# A nanobody against an SseB domain from Actinopolyspora alba

The surface this nanobody covers consists of an exposed strand edge, a nonpolar patch beside it and some charged residues around the rim. It belongs to an SseB protein N-terminal domain-containing protein from Actinopolyspora alba, and our sequence may be just one domain.

The target: MMYLPCETHVARAEDAVVQLRELDDGRLVLPVYSALDRLHSCCGRRQPWLVMPATQLGKLRRIAYFDLVVLDMDIPEEQRVQEVNR

The starting nanobody: QVQLQESGGGLVQAGDSLRLSCTTSGSTSSIYSVGWFRQAPGEEREFGASIRWSGKTNYADSVKGRFTISRDNAKNTVYLQMNSLKAEDTAVYYCAAGERKYVIYIGSGYYWGQGTQVTVSS

Predicted structure:
């Protein structure tokens, strides 16, 4: 099972808007997390997420473009979801 | 509000070329990206190509090297040049506009056109 950062909390996975990140060289990364505790430590506890089986990540390539998948990417504190504004 | 209208679909032979157009209107300054998706009968809609406001383009592996996406900002139009068409390219082609940077919409969130049929006979 993999945890994927999302834009907002949703009741159903099909309504989710999953976050990508752009590297300095312009490549698009899909950040995924091996456990919820990892997502919290890397993205902060306020980061919305969804869970999917790792075998389902290939299906995302049918509906979106991204260059690579990065496991457990650390998100700088200034880029994290802030408690006050949501 | 963004509206999109596709045109240029039709019936062609395998190996032929076809150019699709997607004209955007409404709040077009809010658009981050425009993409082409396609849906064959009985299949899920799938990503084909996209172009971002910066001009950067991306392609699905199944069309890379054969399809080219481009944009004419003066006409608010995005084109999909489809070369070396194959029977498996038969689908309804939709253009879609996204306002959010760096996201995947799992189900909904794009503004969609009504679609244009492309049929490739062998």
């Amino acid at each position: 099972m993999m945890y994927l950062p999302c834009e907002t909390h949703v009741a159903r996975a099909e309504d989710a808007v999953v976050q990508l990140r752009e590297l300095d060289d312009g490549r698009l990364v899909l950040p995924v997390y091996s456990a919820l505790d990892r997502l919290h430590s890397c993205c902060g506890r306020r980061q919305p997420w969804l869970v999917m089986p790792a075998t389902q990540l290939g299906k995302l390539r049918r509906i979106a473009y991204f260059d690579l998948v990065v496991l457990d990417m650390d998100i700088p504190e200034e880029q994290r979801v802030q408690e006050v504004n949501r | 509000q963004v509206q999109l209208q596709e045109s240029g679909g039709g019936l062609v032979q395998a190996g032929d070329s076809l150019r699709l157009s997607c004209t955007t209107s409404g709040s077009t300054s809010s658009i981050y990206s425009v993409g082409w998706f396609r849906q064959a009968p009985g299949e899920e809609r799938e990503f084909g190509a996209s172009i971002r406001w910066s001009g950067k383009t991306n392609y699905a592996d199944s069309v890379k090297g054969r399809f080219t996406i481009s944009r004419d900002n003066a006409k608010n139009t995005v084109y999909l040049q489809m070369n070396s068409l194959k029977a498996e390219d038969t689908a309804v082609y939709y253009c879609a506009a996204g306002e959010r940077k760096y996201v995947i919409y799992i189900g909904s969130g794009y503004y969609w056109g009504q679609g244009t049929q492309v049929t490739v006979s062998s």

Numbering is sequential along each chain, with no antibody scheme. Every structure and outcome here reflects how a prediction model sees the interface; nothing has been measured in a lab.

The binder's CDR3 lies along the target's strand, with Tyr102, Ile104, Ile106 and Gly107 making backbone hydrogen bonds to target Leu20, Val18, Ala16 and Glu14, respectively. CDR2 reaches target Glu22, Gly26 and Tyr65, while framework Phe47 covers target Arg62 through Tyr65.

We compare each mutant with the template, meaning the best design so far. All edits are in the binder.

## Lys56Val and Tyr105Ser

With Lys56Val in CDR2 and Tyr105Ser in CDR3, the mutant ranks far worse. In the template, Lys56 hydrogen-bonds to the backbone of target Gly26, and Tyr105 rests against target Val17. Valine has no side-chain donor and serine offers little nonpolar surface, so either could be responsible. The model cannot place this mutant reliably.

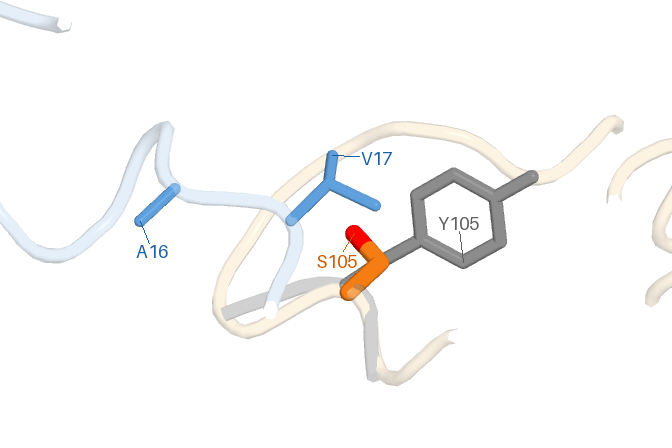
Tyr105Ser near target Ala16 and Val17, with the old side chain gray, the new one orange and target residues blue, as in all close-ups. Each close-up shows one of several predicted models, with close polar atoms joined by dashes; some don't hold up in repeat predictions, and the text doesn't count them.

## Arg52Thr and Arg100Lys

Arg52Thr in CDR2 and Arg100Lys in CDR3 make the binder much more likely to bind, by the model. Thr52 gives up arginine's salt bridge to target Glu22, but binder Lys56 takes it over. Lys100 keeps the salt bridge to target Glu7 and also lies against that residue, while binder Ser108 gains a hydrogen bond to target Asp15. Perhaps one positive partner suits Glu22 better than two crowded together, though we cannot divide the credit. This mutant becomes the template.

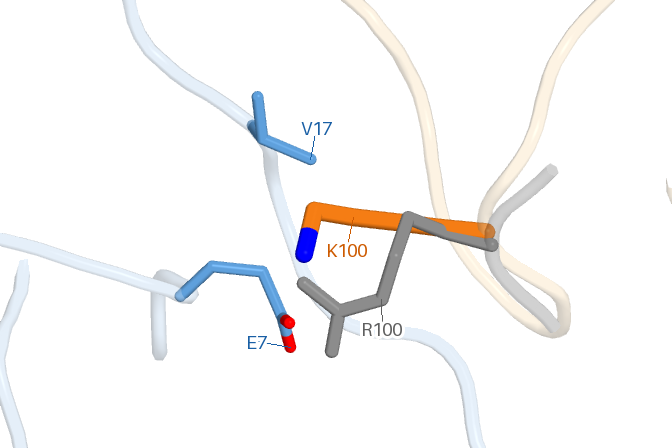
Arg100Lys with target Glu7 and Val17.

## Ile104Val and Tyr105Asn

Next come Ile104Val and Tyr105Asn, and predicted affinity is far lower. Ile104 sits in the middle of CDR3, its side chain among target Leu20, Ile63, Ala64 and Phe66. Valine may underfill that space, while asparagine is a polar replacement for the ring against target Val17. No dependable pose emerges, so these remain inferences.

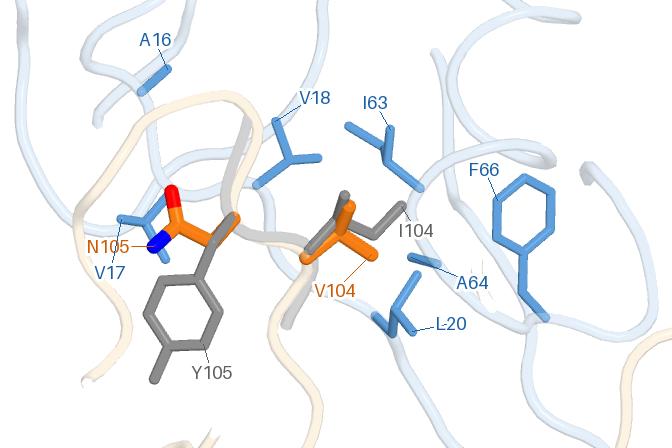
Ile104Val and Tyr105Asn with target Ala16 to Val18, Leu20, Ile63, Ala64 and Phe66.

## Tyr102Ser and Ser108Arg

Tyr102Ser with Ser108Arg is predicted to be severely damaging. Tyr102 lies across target Leu20, Glu22 and Leu28 and hydrogen-bonds to Glu22, a span serine cannot match. Further along CDR3, Ser108 bonds to target Asp15 and the Glu14 backbone. Arginine might seem suited to those acidic neighbours, but the model finds no convincing arrangement for the pair.

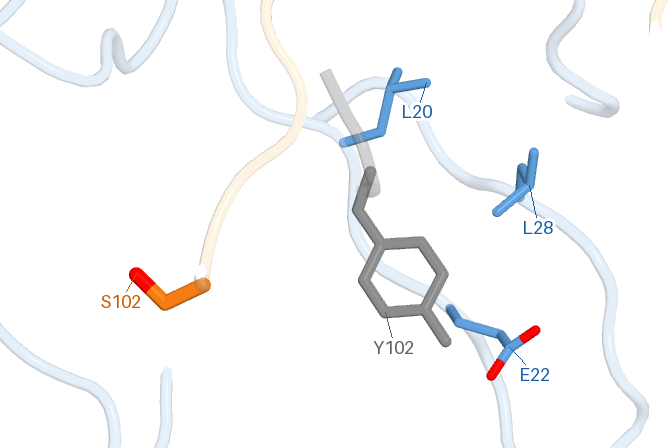
Tyr102Ser, laid onto the template's pose, with target Leu20, Glu22 and Leu28.

## Tyr102Trp and Ile106Leu

Under Tyr102Trp and Ile106Leu, the modelled interface deteriorates sharply. Both positions keep their backbone bonds, and tryptophan covers the same target residues as tyrosine. However, its hydrogen bond to target Glu22 is missing, as is the salt bridge from binder Lys56. Leu106 still touches target Ala16 and Val18 but loses Glu14. Exact shape may matter even within a chemical class.

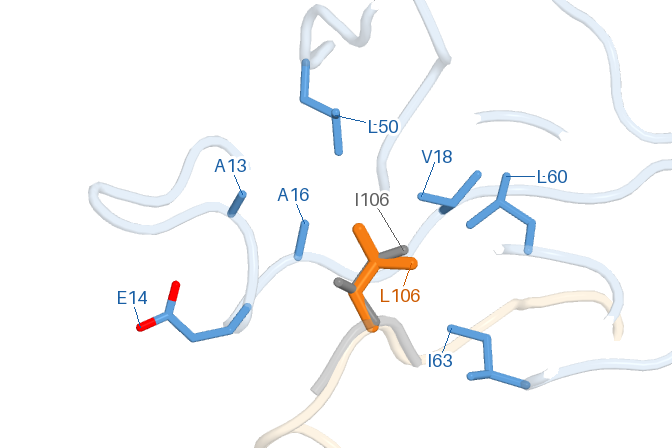
Ile106Leu amid target Ala13, Glu14, Ala16, Val18, Leu50, Leu60 and Ile63.

## Val103Met and Tyr105Ile

The mutant carrying Val103Met and Tyr105Ile ranks far below the template. It docks differently: Met103 leaves target Glu7 and Val17 for Gln79, and Ile105 leaves Val17 for Leu20 and Glu22. Ile105 now makes the backbone bond to target Leu20 that belonged to Tyr102. The original side chains may help keep the two strands in register.

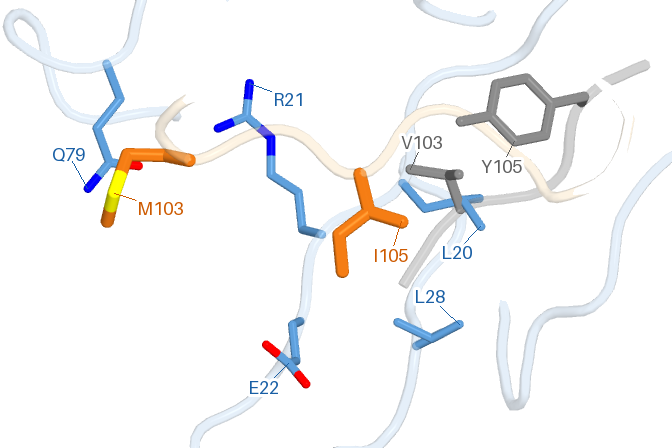
Tyr105Ile and Val103Met, with the old binder laid onto the new pose, near target Leu20 to Glu22, Leu28 and Gln79.

## Ile106Phe and Gly107Arg

Combining Ile106Phe and Gly107Arg gives much lower predicted affinity. Phenylalanine keeps isoleucine's contacts and reaches further, to target Leu50, Met52, Leu60 and Ile63. Arg107 retains the backbone bond to target Glu14. These contacts do not explain the result, although the ring could be crowded, or the loop could need glycine's flexibility.

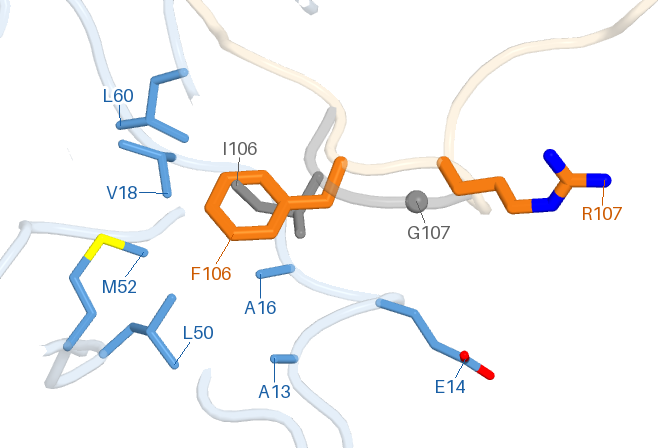
Ile106Phe and Gly107Arg with target Ala13, Glu14, Ala16, Val18, Leu50, Met52 and Leu60.

## Trp53Arg and Asn58Phe

Trp53Arg and Asn58Phe, both in CDR2, are predicted to be advantageous. Position 53 has no lasting contact with the target before or after. Asn58 touches target Tyr65, whereas Phe58 meets both Tyr65 and Leu28, and binder Ile104 now reaches target Leu60. A ring between nonpolar side chains is a plausible explanation, though that edit is not tested alone. We carry both into the template.

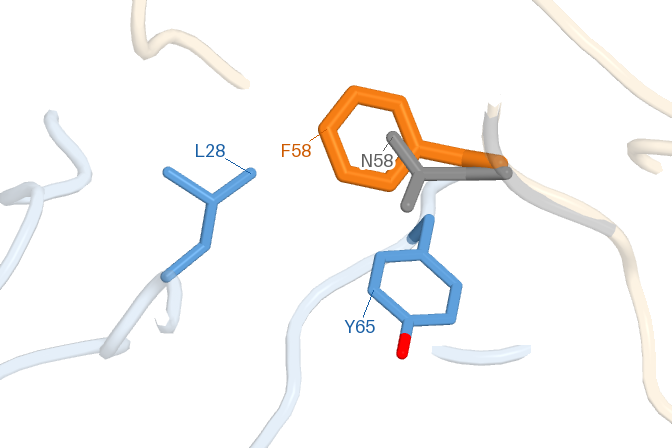
Asn58Phe with target Leu28 and Tyr65.

## Tyr105Leu and Tyr110Ile

Tyr105Leu and Tyr110Ile leave the binder far less likely to bind, by the model, and its position becomes uncertain. Leucine could in principle cover target Val17, but lacks tyrosine's broad, flat face. Tyr110 has no regular target contact, so any cost there may come through the shape of CDR3.

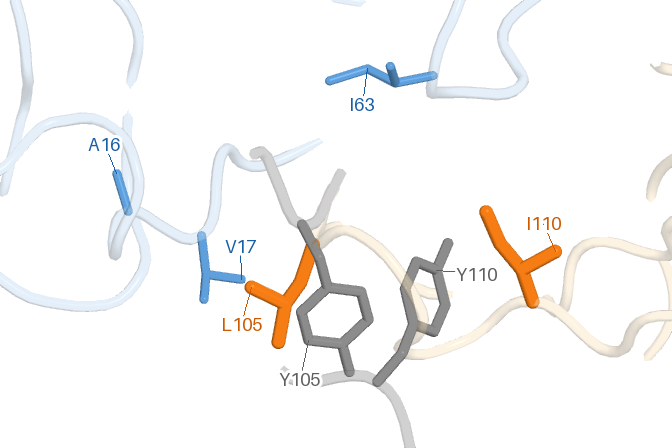
Tyr105Leu and Tyr110Ile with target Ala16, Val17 and Ile63.

## Tyr32Asp and Lys56Arg

With Tyr32Asp in CDR1 and Lys56Arg in CDR2, the modelled interface improves. Neither residue at 32 holds a steady target contact. Arg56 preserves the salt bridge to target Glu22 and the bond to the Gly26 backbone, and also lies against Gly26. Its broad guanidinium group may serve both partners well, though Asp32 could contribute indirectly. Binder Tyr102 loses its side-chain contact with target Leu20 and its hydrogen bond to Glu22, so those appear dispensable. This is our new template.

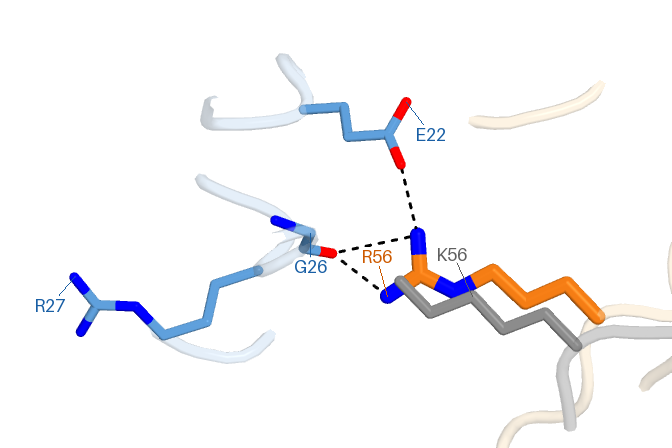
Lys56Arg with target Glu22, Gly26 and Arg27.

## Arg56Leu and Tyr102Val

Introducing Arg56Leu and Tyr102Val yields a mutant that ranks much worse, with no trustworthy pose. Leucine can supply neither the charge for target Glu22 nor the donor for Gly26. Valine is probably too short to replace the ring against target Glu22 and Leu28. Both edits thus affect the same corner of the interface.

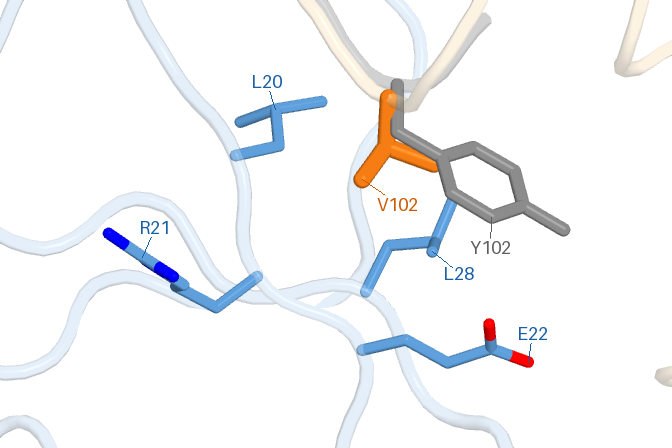
Tyr102Val with target Leu20 to Glu22 and Leu28.

## Tyr105Asn and Ile106Pro

For Tyr105Asn plus Ile106Pro, predicted affinity is far lower. Asparagine again replaces the ring against target Val17. Ile106 pairs with the backbone of target Ala16, and proline, which lacks an amide hydrogen and bends the chain, is generally poor at strand pairing. The model does not settle on a complex.

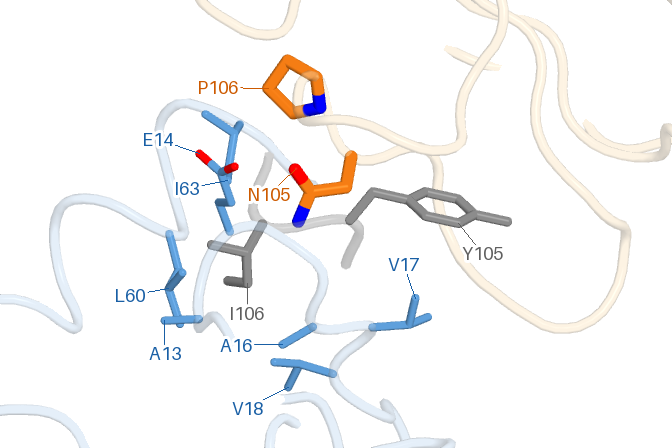
Ile106Pro and Tyr105Asn, laid onto the template's pose, with target Ala13, Glu14, Ala16 to Val18, Leu60 and Ile63.

## Tyr102Gly and Val103Thr

Tyr102Gly and Val103Thr together are predicted to be highly damaging. Gly102 loses tyrosine's hold on the target, including the backbone bond to Leu20. Thr103 leaves target Glu7 and Val17, hydrogen-bonding to Arg21 and touching Gln79. As the pose shifts, binder Lys100 finds target Glu22, and the framework loses some contact with target Arg62 and Ala64. The new polar contacts apparently do not compensate.

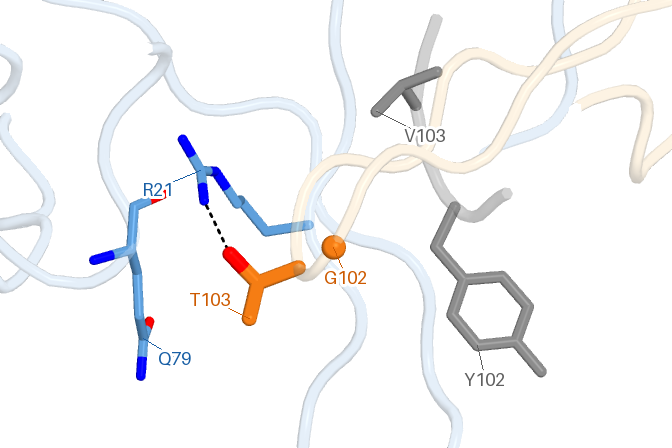
Val103Thr and Tyr102Gly, with the old binder laid onto the new pose, near target Arg21 and Gln79.

## Val103Lys and Ile106Asn

After Val103Lys and Ile106Asn, the mutant is much less likely to bind, by the model. Val103 touches target Glu7 and Val17, so lysine might find an acidic partner, but no reliable pose supports that idea. Asparagine puts a polar amide where Ile106 meets target Ala16 and Val18. Losing nonpolar, strand-favoring side chains may be the problem.

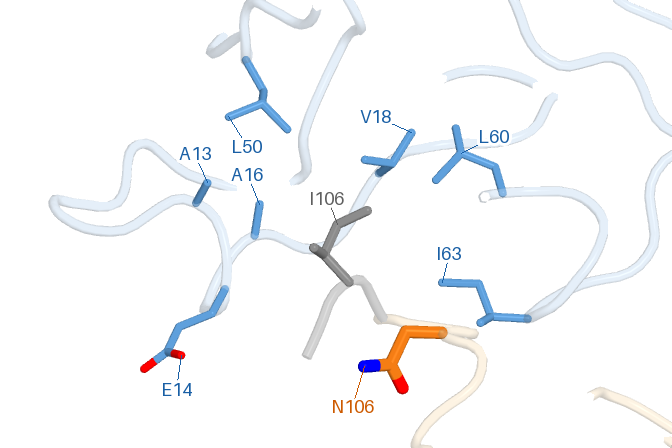
Ile106Asn, laid onto the template's pose, amid target Ala13, Glu14, Ala16, Val18, Leu50, Leu60 and Ile63.

## Arg56Ile and Tyr102Ile

The pair Arg56Ile and Tyr102Ile ranks far worse. Isoleucine cannot reproduce arginine's bonds to target Glu22 and Gly26, and is unlikely to cover Glu22 and Leu28 as tyrosine does. As with the earlier aliphatic pair at these positions, the docking is uncertain and we cannot separate the edits.

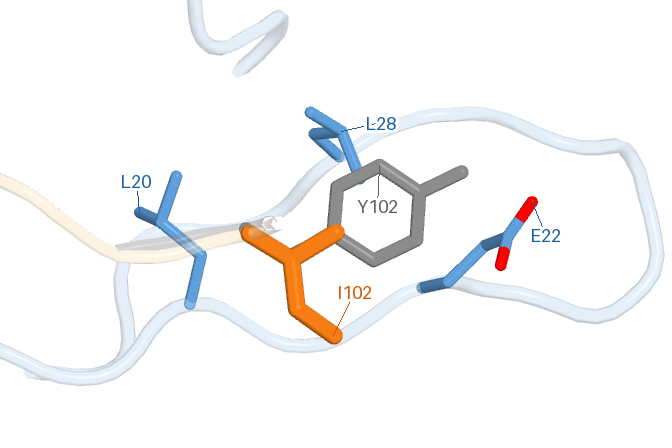
Tyr102Ile with target Leu20, Glu22 and Leu28.

## Tyr102Leu and Val103Leu

With Tyr102Leu and Val103Leu, the modelled interface deteriorates greatly. Leu102 keeps the backbone bond and touches target Leu20 and Leu28, but no longer Glu22. Leu103 adds target Gln19 to valine's contacts, and target Leu60 passes from binder Ile104 to Ile106. These modest changes hardly explain so large a drop.

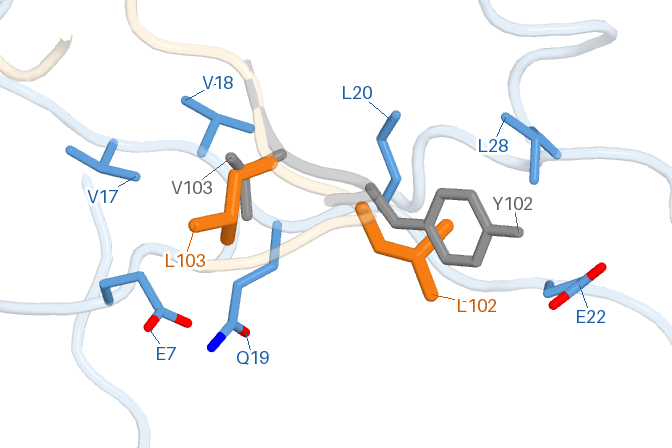
Tyr102Leu and Val103Leu with target Glu7, Val17 to Leu20, Glu22 and Leu28.

## Phe58Trp and Tyr59Phe

Phe58Trp and Tyr59Phe, in CDR2, lower the predicted affinity, though not drastically. Trp58 meets target Leu28 and Tyr65 just as phenylalanine does, and position 59 only grazes Tyr65 either way. Binder Tyr102 even regains its hydrogen bond to target Glu22. The contacts leave this decline unexplained.

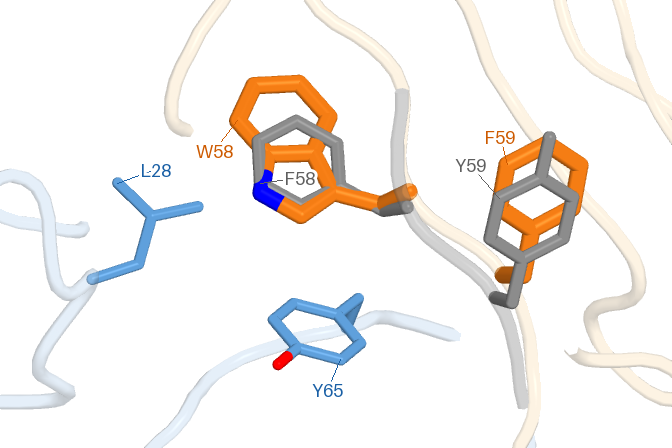
Phe58Trp and Tyr59Phe with target Leu28 and Tyr65.

## Tyr105Met and Ser108Tyr

Tyr105Met with Ser108Tyr is predicted to be very damaging. Methionine maintains contact with target Val17. Tyr108, however, only brushes target Glu14, losing serine's bonds to Asp15 and the Glu14 backbone. This end of CDR3 may lack room for a large residue, although every mutant that replaces Tyr105 also fares badly.

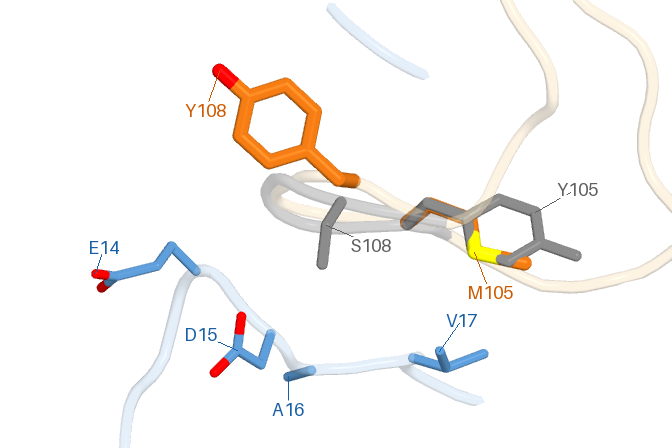
Tyr105Met and Ser108Tyr with target Glu14 to Val17.

## What this target wants

The best design overall is the template that emerges from Tyr32Asp and Lys56Arg, and it also carries Arg52Thr, Trp53Arg, Asn58Phe and Arg100Lys. It ranks far better than the start, and its interface is predicted with confidence.

Its sequence: QVQLQESGGGLVQAGDSLRLSCTTSGSTSSIDSVGWFRQAPGEEREFGASITRSGRTFYADSVKGRFTISRDNAKNTVYLQMNSLKAEDTAVYYCAAGEKKYVIYIGSGYYWGQGTQVTVSS

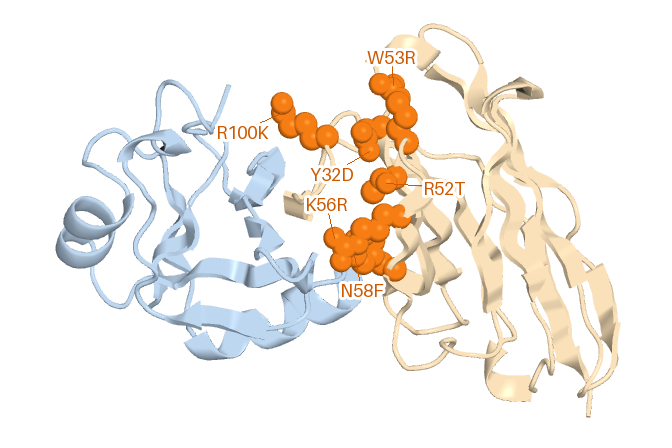
The final complex, with the target pale blue, the binder pale orange and side chains that differ from the start as orange spheres.

The predictions favor a CDR3 that pairs with the target's backbone from Glu14 to Leu20. In the binder, that means tyrosine at 102 over target Glu22 and Leu28, and Val103 and Tyr105 against target Val17. Branched, nonpolar Ile104 fills the patch of target Leu20, Leu60, Ile63, Ala64 and Phe66, and Ile106 covers target Ala16 and Val18. Small Gly107 and Ser108 follow, bonding to target Glu14 and Asp15.

Around this strand, the model favors lysine at binder position 100 for target Glu7, arginine at 56 for target Glu22 and Gly26, and phenylalanine at 58 for target Leu28 and Tyr65. The unedited framework completes the site, with Phe37 and Phe47 against target Ile63, and Glu44 forming a salt bridge to target Arg62.

Since the edits come in pairs, each individual preference is an inference. Still, the predictions favor avoiding aliphatic residues at binder position 56 and leaving 102 through 108 intact, because every mutant that alters this stretch ranks far worse, even when it adds contacts.